User: The target is a dodecin domain-containing protein from Desulfocurvibacter africanus: MAVVKTIEIIAQSEKGFEDAVRTAVSEVAKSVRNIVSVWIKEFEAKVENNQVTVFRVTTKISFMVEK

The starting design is an 84-residue minibinder: SSSFSLSGTPAELFIRLRSLYRAGNRREAYRLLRAMMGEPDASDEQLEKAIRRIIRRGNEASSPAQLGADLIEILAEAKRAARQ

In silico complex, binder last:
Amino acid sequence: MAVVKTIEIIAQSEKGFEDAVRTAVSEVAKSVRNIVSVWIKEFEAKVENNQVTVFRVTTKISFMVEK
Amino acid sequence: SSSFSLSGTPAELFIRLRSLYRAGNRREAYRLLRAMMGEPDASDEQLEKAIRRIIRRGNEASSPAQLGADLIEILAEAKRAARQ
């Protein structure tokens, strides 16, 4: 790897933290090539009436820079 | 108030879960894990299995990134098992 860039992406899901991470990667992949990793900075779950309603992740997505 | 958030870095959530579990406060440890999984009806057996995996992997993790990845993997597996 020569150079890797990292961007911070916040994603949400009603299904779970894994789905939120997959959504973040999928959306970034629409405009960025060569994603090599995702790093989880923070988890958040919003709870209403003793039930989780939203799973939120703050991610850092890394991709290789092409020359 | 009927709403609030559970939040933290992977390390903060791991430490909180491990601390509750090691103190013998299994009820609170299980409650926290159910929230993290989004499975309010997960059985104690499933939660115990997942907590033990989280603690072992978290104690072995070499970085915050590895811990985050391990938590995501373990939570997803536990959630799938709970739905069966």
């Amino acid at each position: 790897m020569a150079v890797v860039k990292t961007i911070e992406i916040i994603a949400q899901s009603e299904k779970g933290f894994e789905d939120a991470v997959r959504t973040a990667v999928s959306e970034v992949a629409k405009s960025v090539r060569n994603i090599v990793s995702v790093w989880i900075k923070e988890f958040e779950a919003k709870v209403e009436n003793n039930q989780v309603t939203v799973f939120r992740v703050t991610t850092k997505i890394s991709f290789m820079v092409e020359k | 108030s009927s709403s609030f958030s559970l939040s933290g870095t992977p390390a903060e959530l791991f430490i909180r879960l491990r601390s509750l579990y090691r103190a013998g406060n299994r009820r609170e440890a299980y409650r926290l894990l159910r929230a993290m999984m989004g499975e309010p009806d997960a059985s104690d057996e499933q939660l115990e299995k997942a907590i033990r995996r989280i603690i072992r992997r978290g104690n072995e993790a070499s970085s915050p990134a590895q811990l985050g990845a391990d938590l995501i993997e373990i939570l997803a597996e536990a959630k799938r098992a709970a739905r069966q």

Where do they meet?

Model: The binder's strand pairs with the target's strand along F43, A45 and V47, while binder helices cover target F17, E18, W39, I40 and F43. All structures and effects on binding here are computed, not measured.

User: Each step mutates the best design so far. After L6I/I72A/A76L, does the binder attach better?

Model: No, it is predicted to attach less well, with no reliable placement. Binder I72 lies against target F17, E18, I40 and F43, and alanine probably leaves a gap there, though the other mutations may contribute.

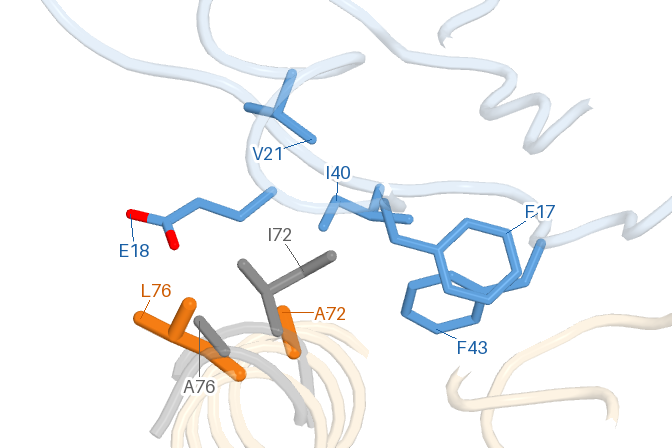
I72A and A76L near target F17, E18, I40 and F43, with old side chains gray, new ones orange and target residues blue. These views use one predicted model apiece and draw its polar contacts as dashes; the discussion ignores those that don't recur across predictions.

User: Is M36V bad news for binding?

Model: Yes, predicted binding suffers and the pose becomes uncertain. Binder M36 only grazes target F17 and F55, but shorter, branched valine may fill that space poorly or strain its helix.

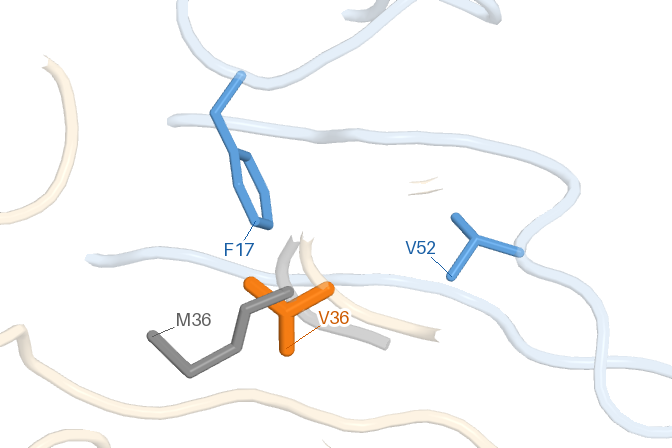
M36V beside target F17 and V52.

User: How does S2E fare?

Model: About equally, by prediction. Binder position 2 keeps its backbone hydrogen bond to target N49, which needs no particular side chain. Binder L6 gains contact with target A45, to no evident benefit.

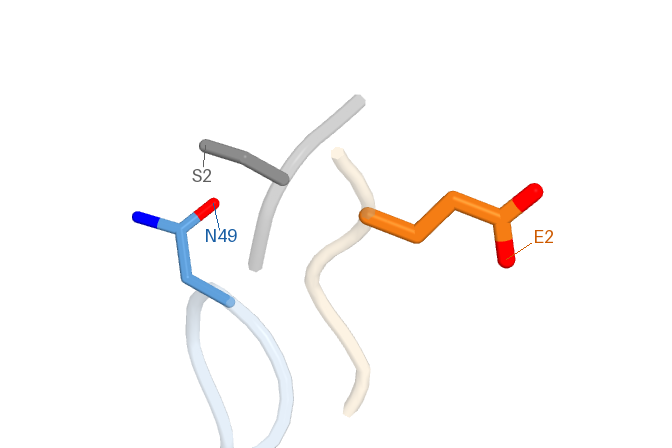
S2E beside target N49.

User: Is L6Q/G38M/A65Y an improvement?

Model: No, a predicted regression, without a dependable pose. The binder's strand gains a polar side chain opposite target A45, and bulk replaces small residues near target F55 and W39. Any of these could be responsible.

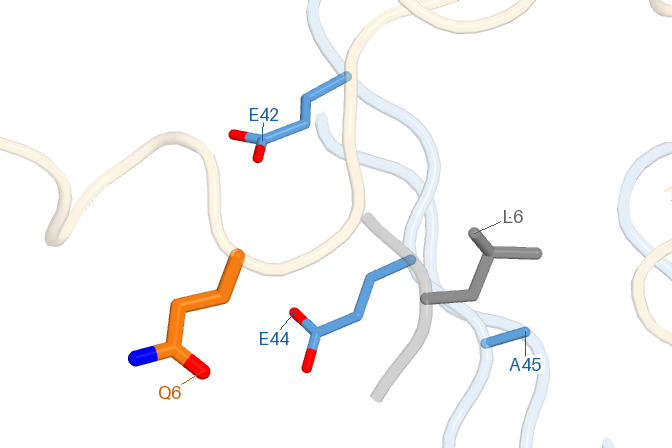
L6Q overlaid on the earlier pose, near target E42, E44 and A45.

User: With S2M/G68I/I72M, would binding get stronger?

Model: No, it is expected to weaken, and the placement is unclear. Binder G68 skims target I40 and F43, so isoleucine might crowd the patch that binder I72 covers, but no mutation is tested alone.

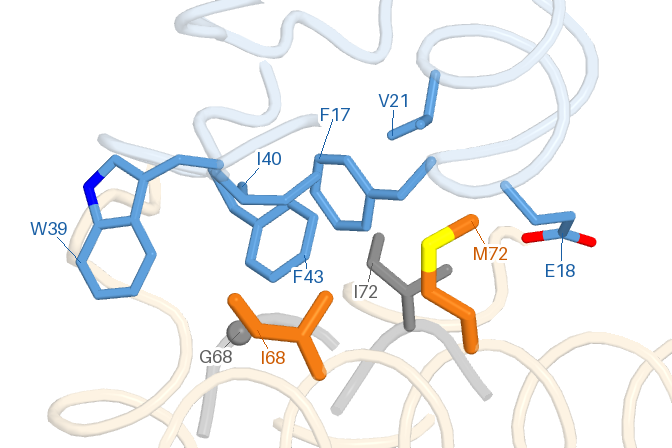
I72M and G68I near target F17, E18, I40 and F43.

User: Does M37R hurt binding?

Model: Yes, the prediction worsens and no convincing complex forms. Binder M37 has only marginal contact with target F55, which explains little. A charge here might disturb the binder's own packing.

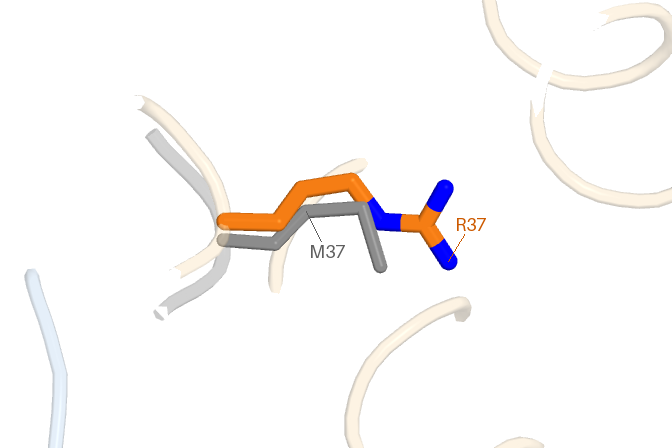
M37R, with no target residue close enough to draw.

User: Does S3D/L6F/A76L attach better?

Model: No, the modelled attachment is about as before. Binder F6 adds nonpolar contact with target F17 and A45, D3 still meets target E48, and L76 still meets target E18. The salt bridge to E18 passes from binder R80 to K79. The extra contact brings no net gain, so these mutations are not kept.

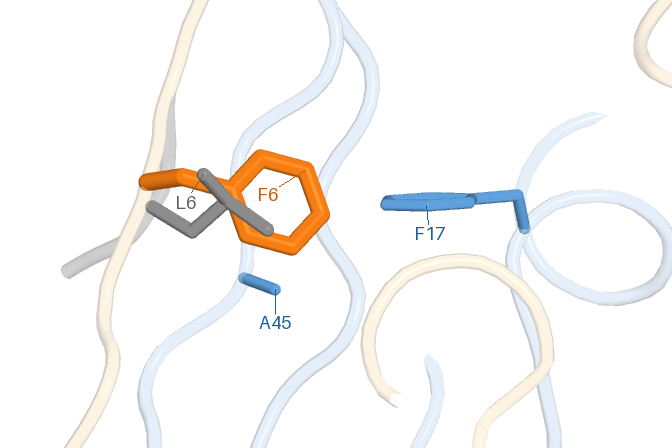
L6F beside target F17 and A45.

User: Is S5N/L13H/M37L bad news?

Model: Yes, computed binding suffers, with no trustworthy pose. Binder L13 rests against target F43, where polar histidine may be a poorer partner. The mutations near target K46 and F55 could also matter.

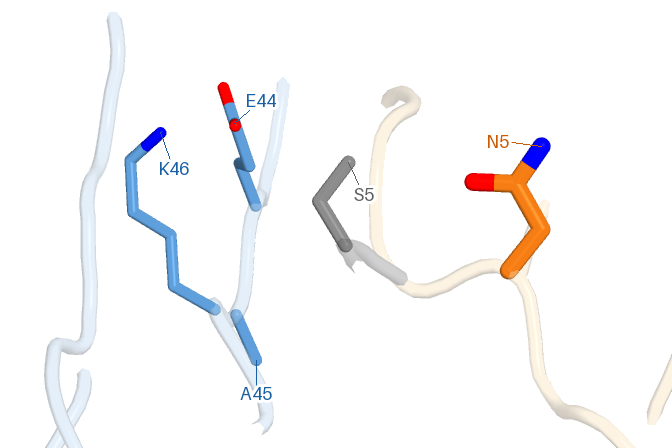
S5N overlaid on the earlier pose, near target E44, A45 and K46.

User: How does L6A/P64V compare?

Model: It fares worse in the prediction and finds no settled position. Alanine favors strands less than leucine does, which could loosen pairing with target A45. The binder also loses a rigid proline near target W39.

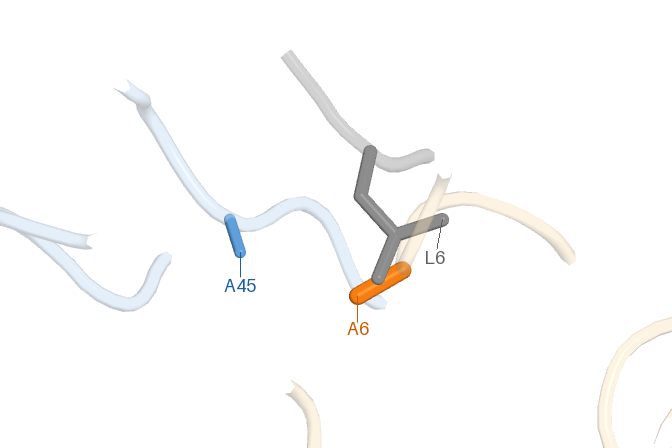
L6A beside target A45.

User: Does L6A/K79R improve things?

Model: No, it is a predicted regression, again without a clear pose. Binder K79 hydrogen-bonds to the backbone of target K15, and arginine keeps its charge but changes its shape. L6A is common to both this loss and the previous one, making it a suspect, though an unproven one.

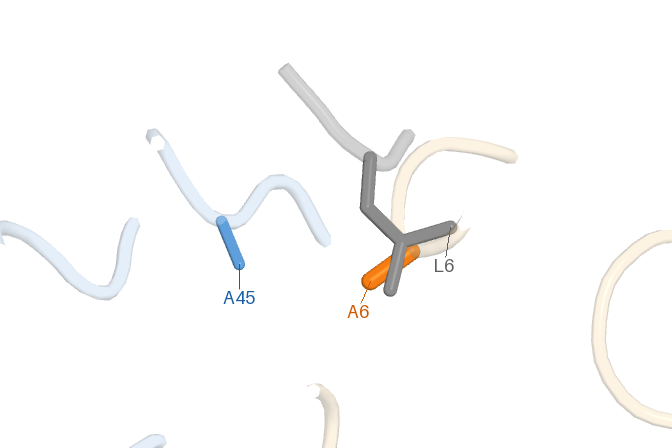
L6A overlaid on the earlier pose, beside target A45.

User: Would L71F/I72D/R80Q strengthen binding?

Model: No, modelled binding weakens and the arrangement is uncertain. Binder D72 would put a negative charge by target F17, F43 and the acidic E18, while Q80 cannot form a salt bridge. Both are plausible costs, as is enlarging binder L71 against target F43.

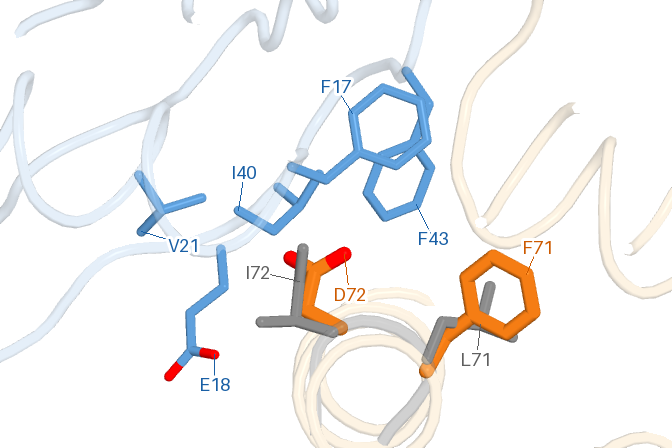
I72D and L71F overlaid on the earlier pose, near target F17, E18, I40 and F43.

User: Does P10W hurt?

Model: Yes, it hurts predicted binding, leaving no credible pose. Binder P10 nestles against target I40 and F43 near the start of a helix, where tryptophan is probably too large.

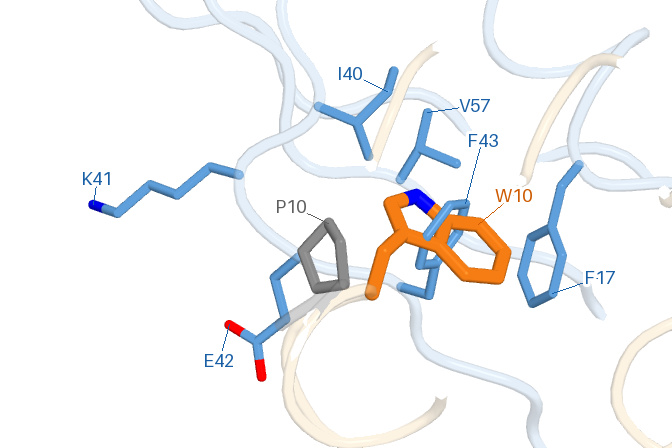
P10W overlaid on the earlier pose, near target F17, I40 and F43.

User: After F4W/G8F/L71M, is attachment better?

Model: No, it is expected to be poorer, with the placement in doubt. Binder F4 and G8 pair with the backbones of target V47 and F43, and binder L71 touches F43. Added bulk may disturb this arrangement, but the cause is not isolated.

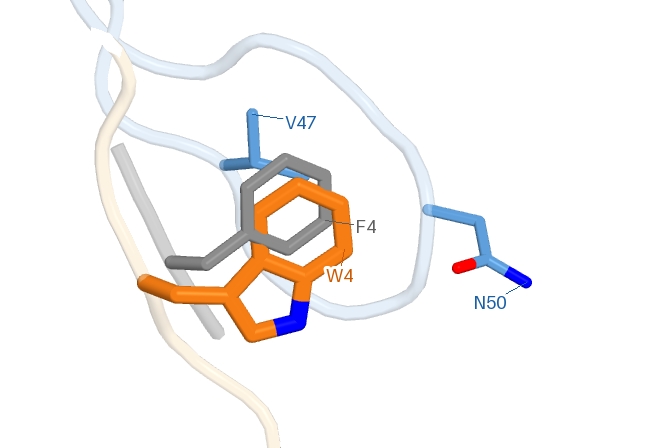
F4W beside target V47 and N50.

User: Is L6V bad news?

Model: No, good news: predicted binding rises, and this becomes the best design so far. Binder V6 keeps the backbone hydrogen bond to target A45 and adds no contact. Valine's preference for strands may steady the pairing. Isoleucine shares that preference, but it is larger and its earlier loss comes with other mutations.

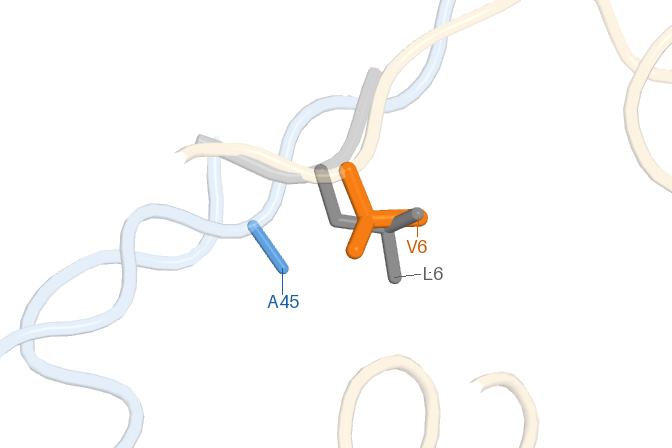
L6V beside target A45.

User: How does M37G/A65E/A69E fare against that design?

Model: Far worse, by prediction, with no reliable docking. Glycine may destabilize the binder's helix near target F55, and the glutamates bring negative charge near target W39. The old residues touch the target lightly at most, so lost contacts hardly explain it.

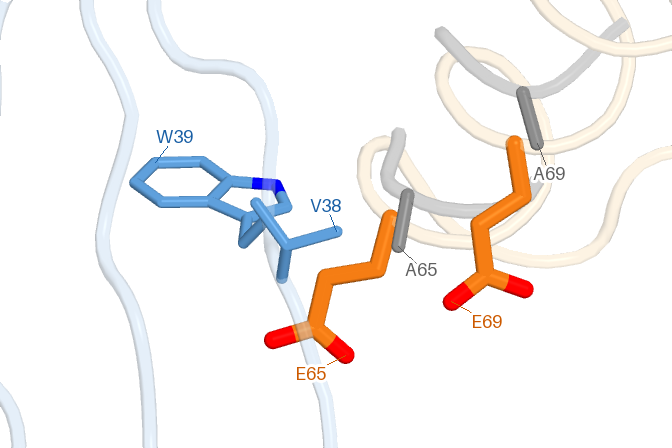
A65E and A69E near target V38 and W39.

User: Is A76I an improvement?

Model: No, a large predicted regression, and the pose is no longer dependable. Binder A76 sits against target E18. Leucine is tolerated here in one earlier combination, so size alone is a doubtful explanation. Isoleucine's branch close to the backbone may suit this helical position badly.

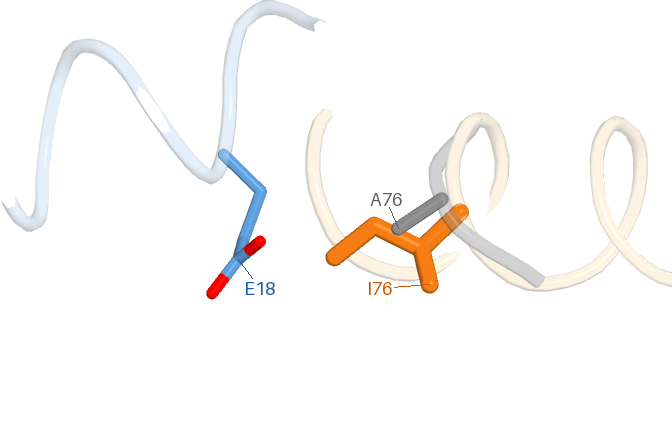
A76I beside target E18.

User: Would F4Y make binding stronger?

Model: Yes, it is predicted to, and it joins L6V in the best design so far. Binder Y4 keeps both the backbone bond and the side-chain contact with target V47, while binder S5 loses touch with target K46. The added hydroxyl has no evident target partner, so the contacts leave the gain unexplained.

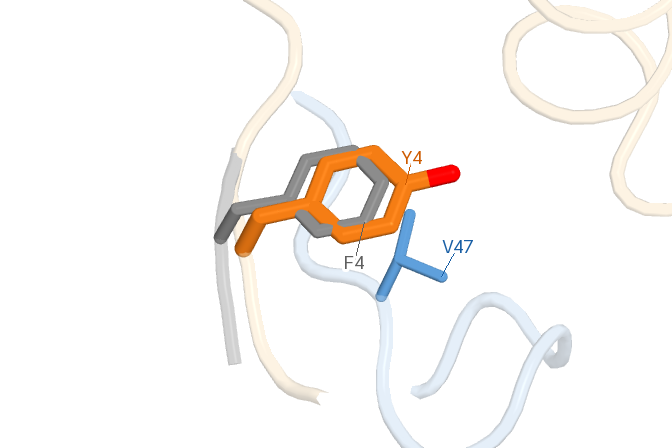
F4Y beside target V47.

User: Does G8Y/I72L hurt binding?

Model: No, it helps in the prediction, and both mutations are kept. Binder L72 retains target F17 and E18 and now reaches V21 and I40 instead of F43. Binder Y8 preserves the backbone bond to target F43. Binder M36 settles against target F17, while binder L13 leaves target F43. A better fit over the nonpolar patch is plausible, but neither mutation can be credited alone.

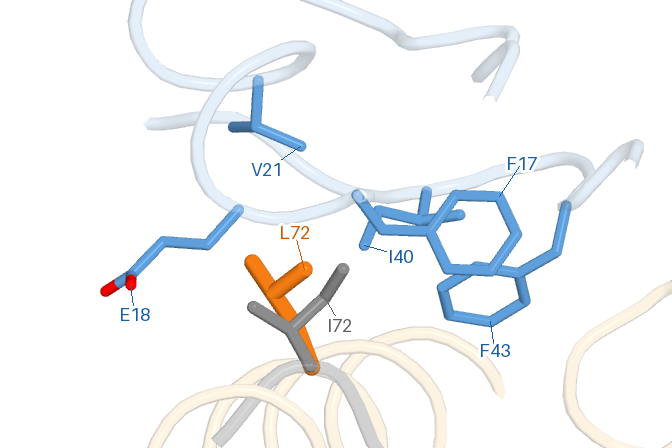
I72L near target F17, E18, V21, I40 and F43.

User: Does the binder attach better after S2N/S7R/A35V?

Model: Yes, modelled attachment improves, and all three are kept. Binder R7 lies along target E42 and E44, where serine meets only E44. Its positive charge plausibly suits these glutamates, although no salt bridge appears. Binder N2 keeps the backbone bond to target N49, and binder V35 brushes target A45 and V47 as well as V52 and F55. Their separate contributions are unknown.

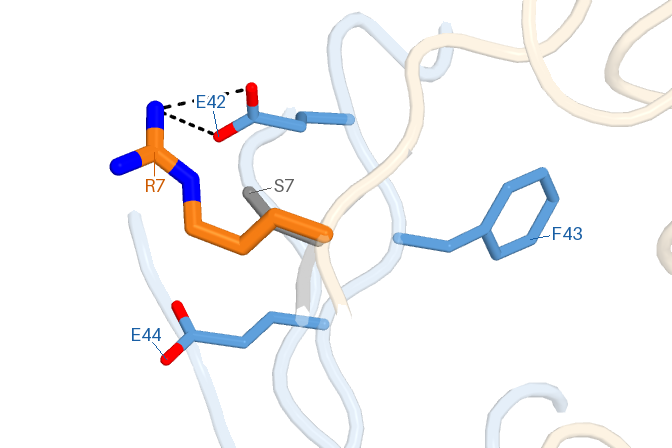
S7R beside target E42, F43 and E44.

User: Which design is best overall?

Model: The one carrying S2N/F4Y/L6V/S7R/G8Y/A35V/I72L, predicted to bind far better than the start, with a confidently modelled interface: SNSYSVRYTPAELFIRLRSLYRAGNRREAYRLLRVMMGEPDASDEQLEKAIRRIIRRGNEASSPAQLGADLLEILAEAKRAARQ

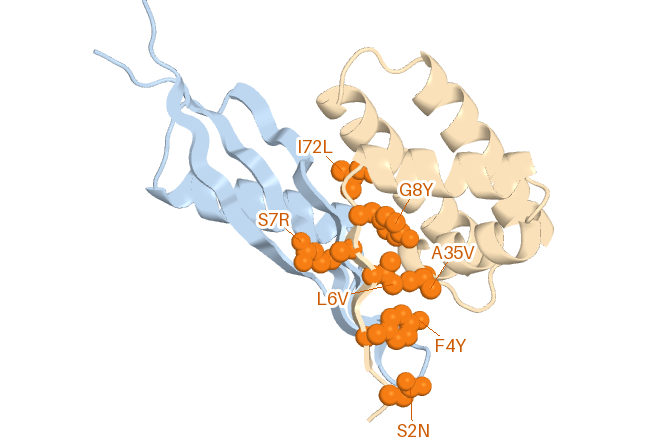
The whole final complex, with the target pale blue, the binder pale orange and side chains that differ from the start as orange spheres.

User: What does this target want from a binder?

Model: The predictions favor backbone pairing from binder positions 2, 4, 6 and 8 to target N49, V47, A45 and F43. Tyrosine at 4 and valine at 6 each help alone. Tyrosine at 8 and arginine at 7, facing the target's glutamates, have support only in combination.

They also favor nonpolar cover for target F17, V21, I40 and F43, supplied by binder P10, M36, L71, L72 and L75. Binder A65 meets target W39, and binder A76 sits by target E18, which forms a salt bridge with binder R80.

On the binder, they argue against tryptophan at 10, valine at 36, arginine at 37 and especially isoleucine at 76. Less certainly, they discourage alanine at 6 and acidic residues at 65, 69 and 72.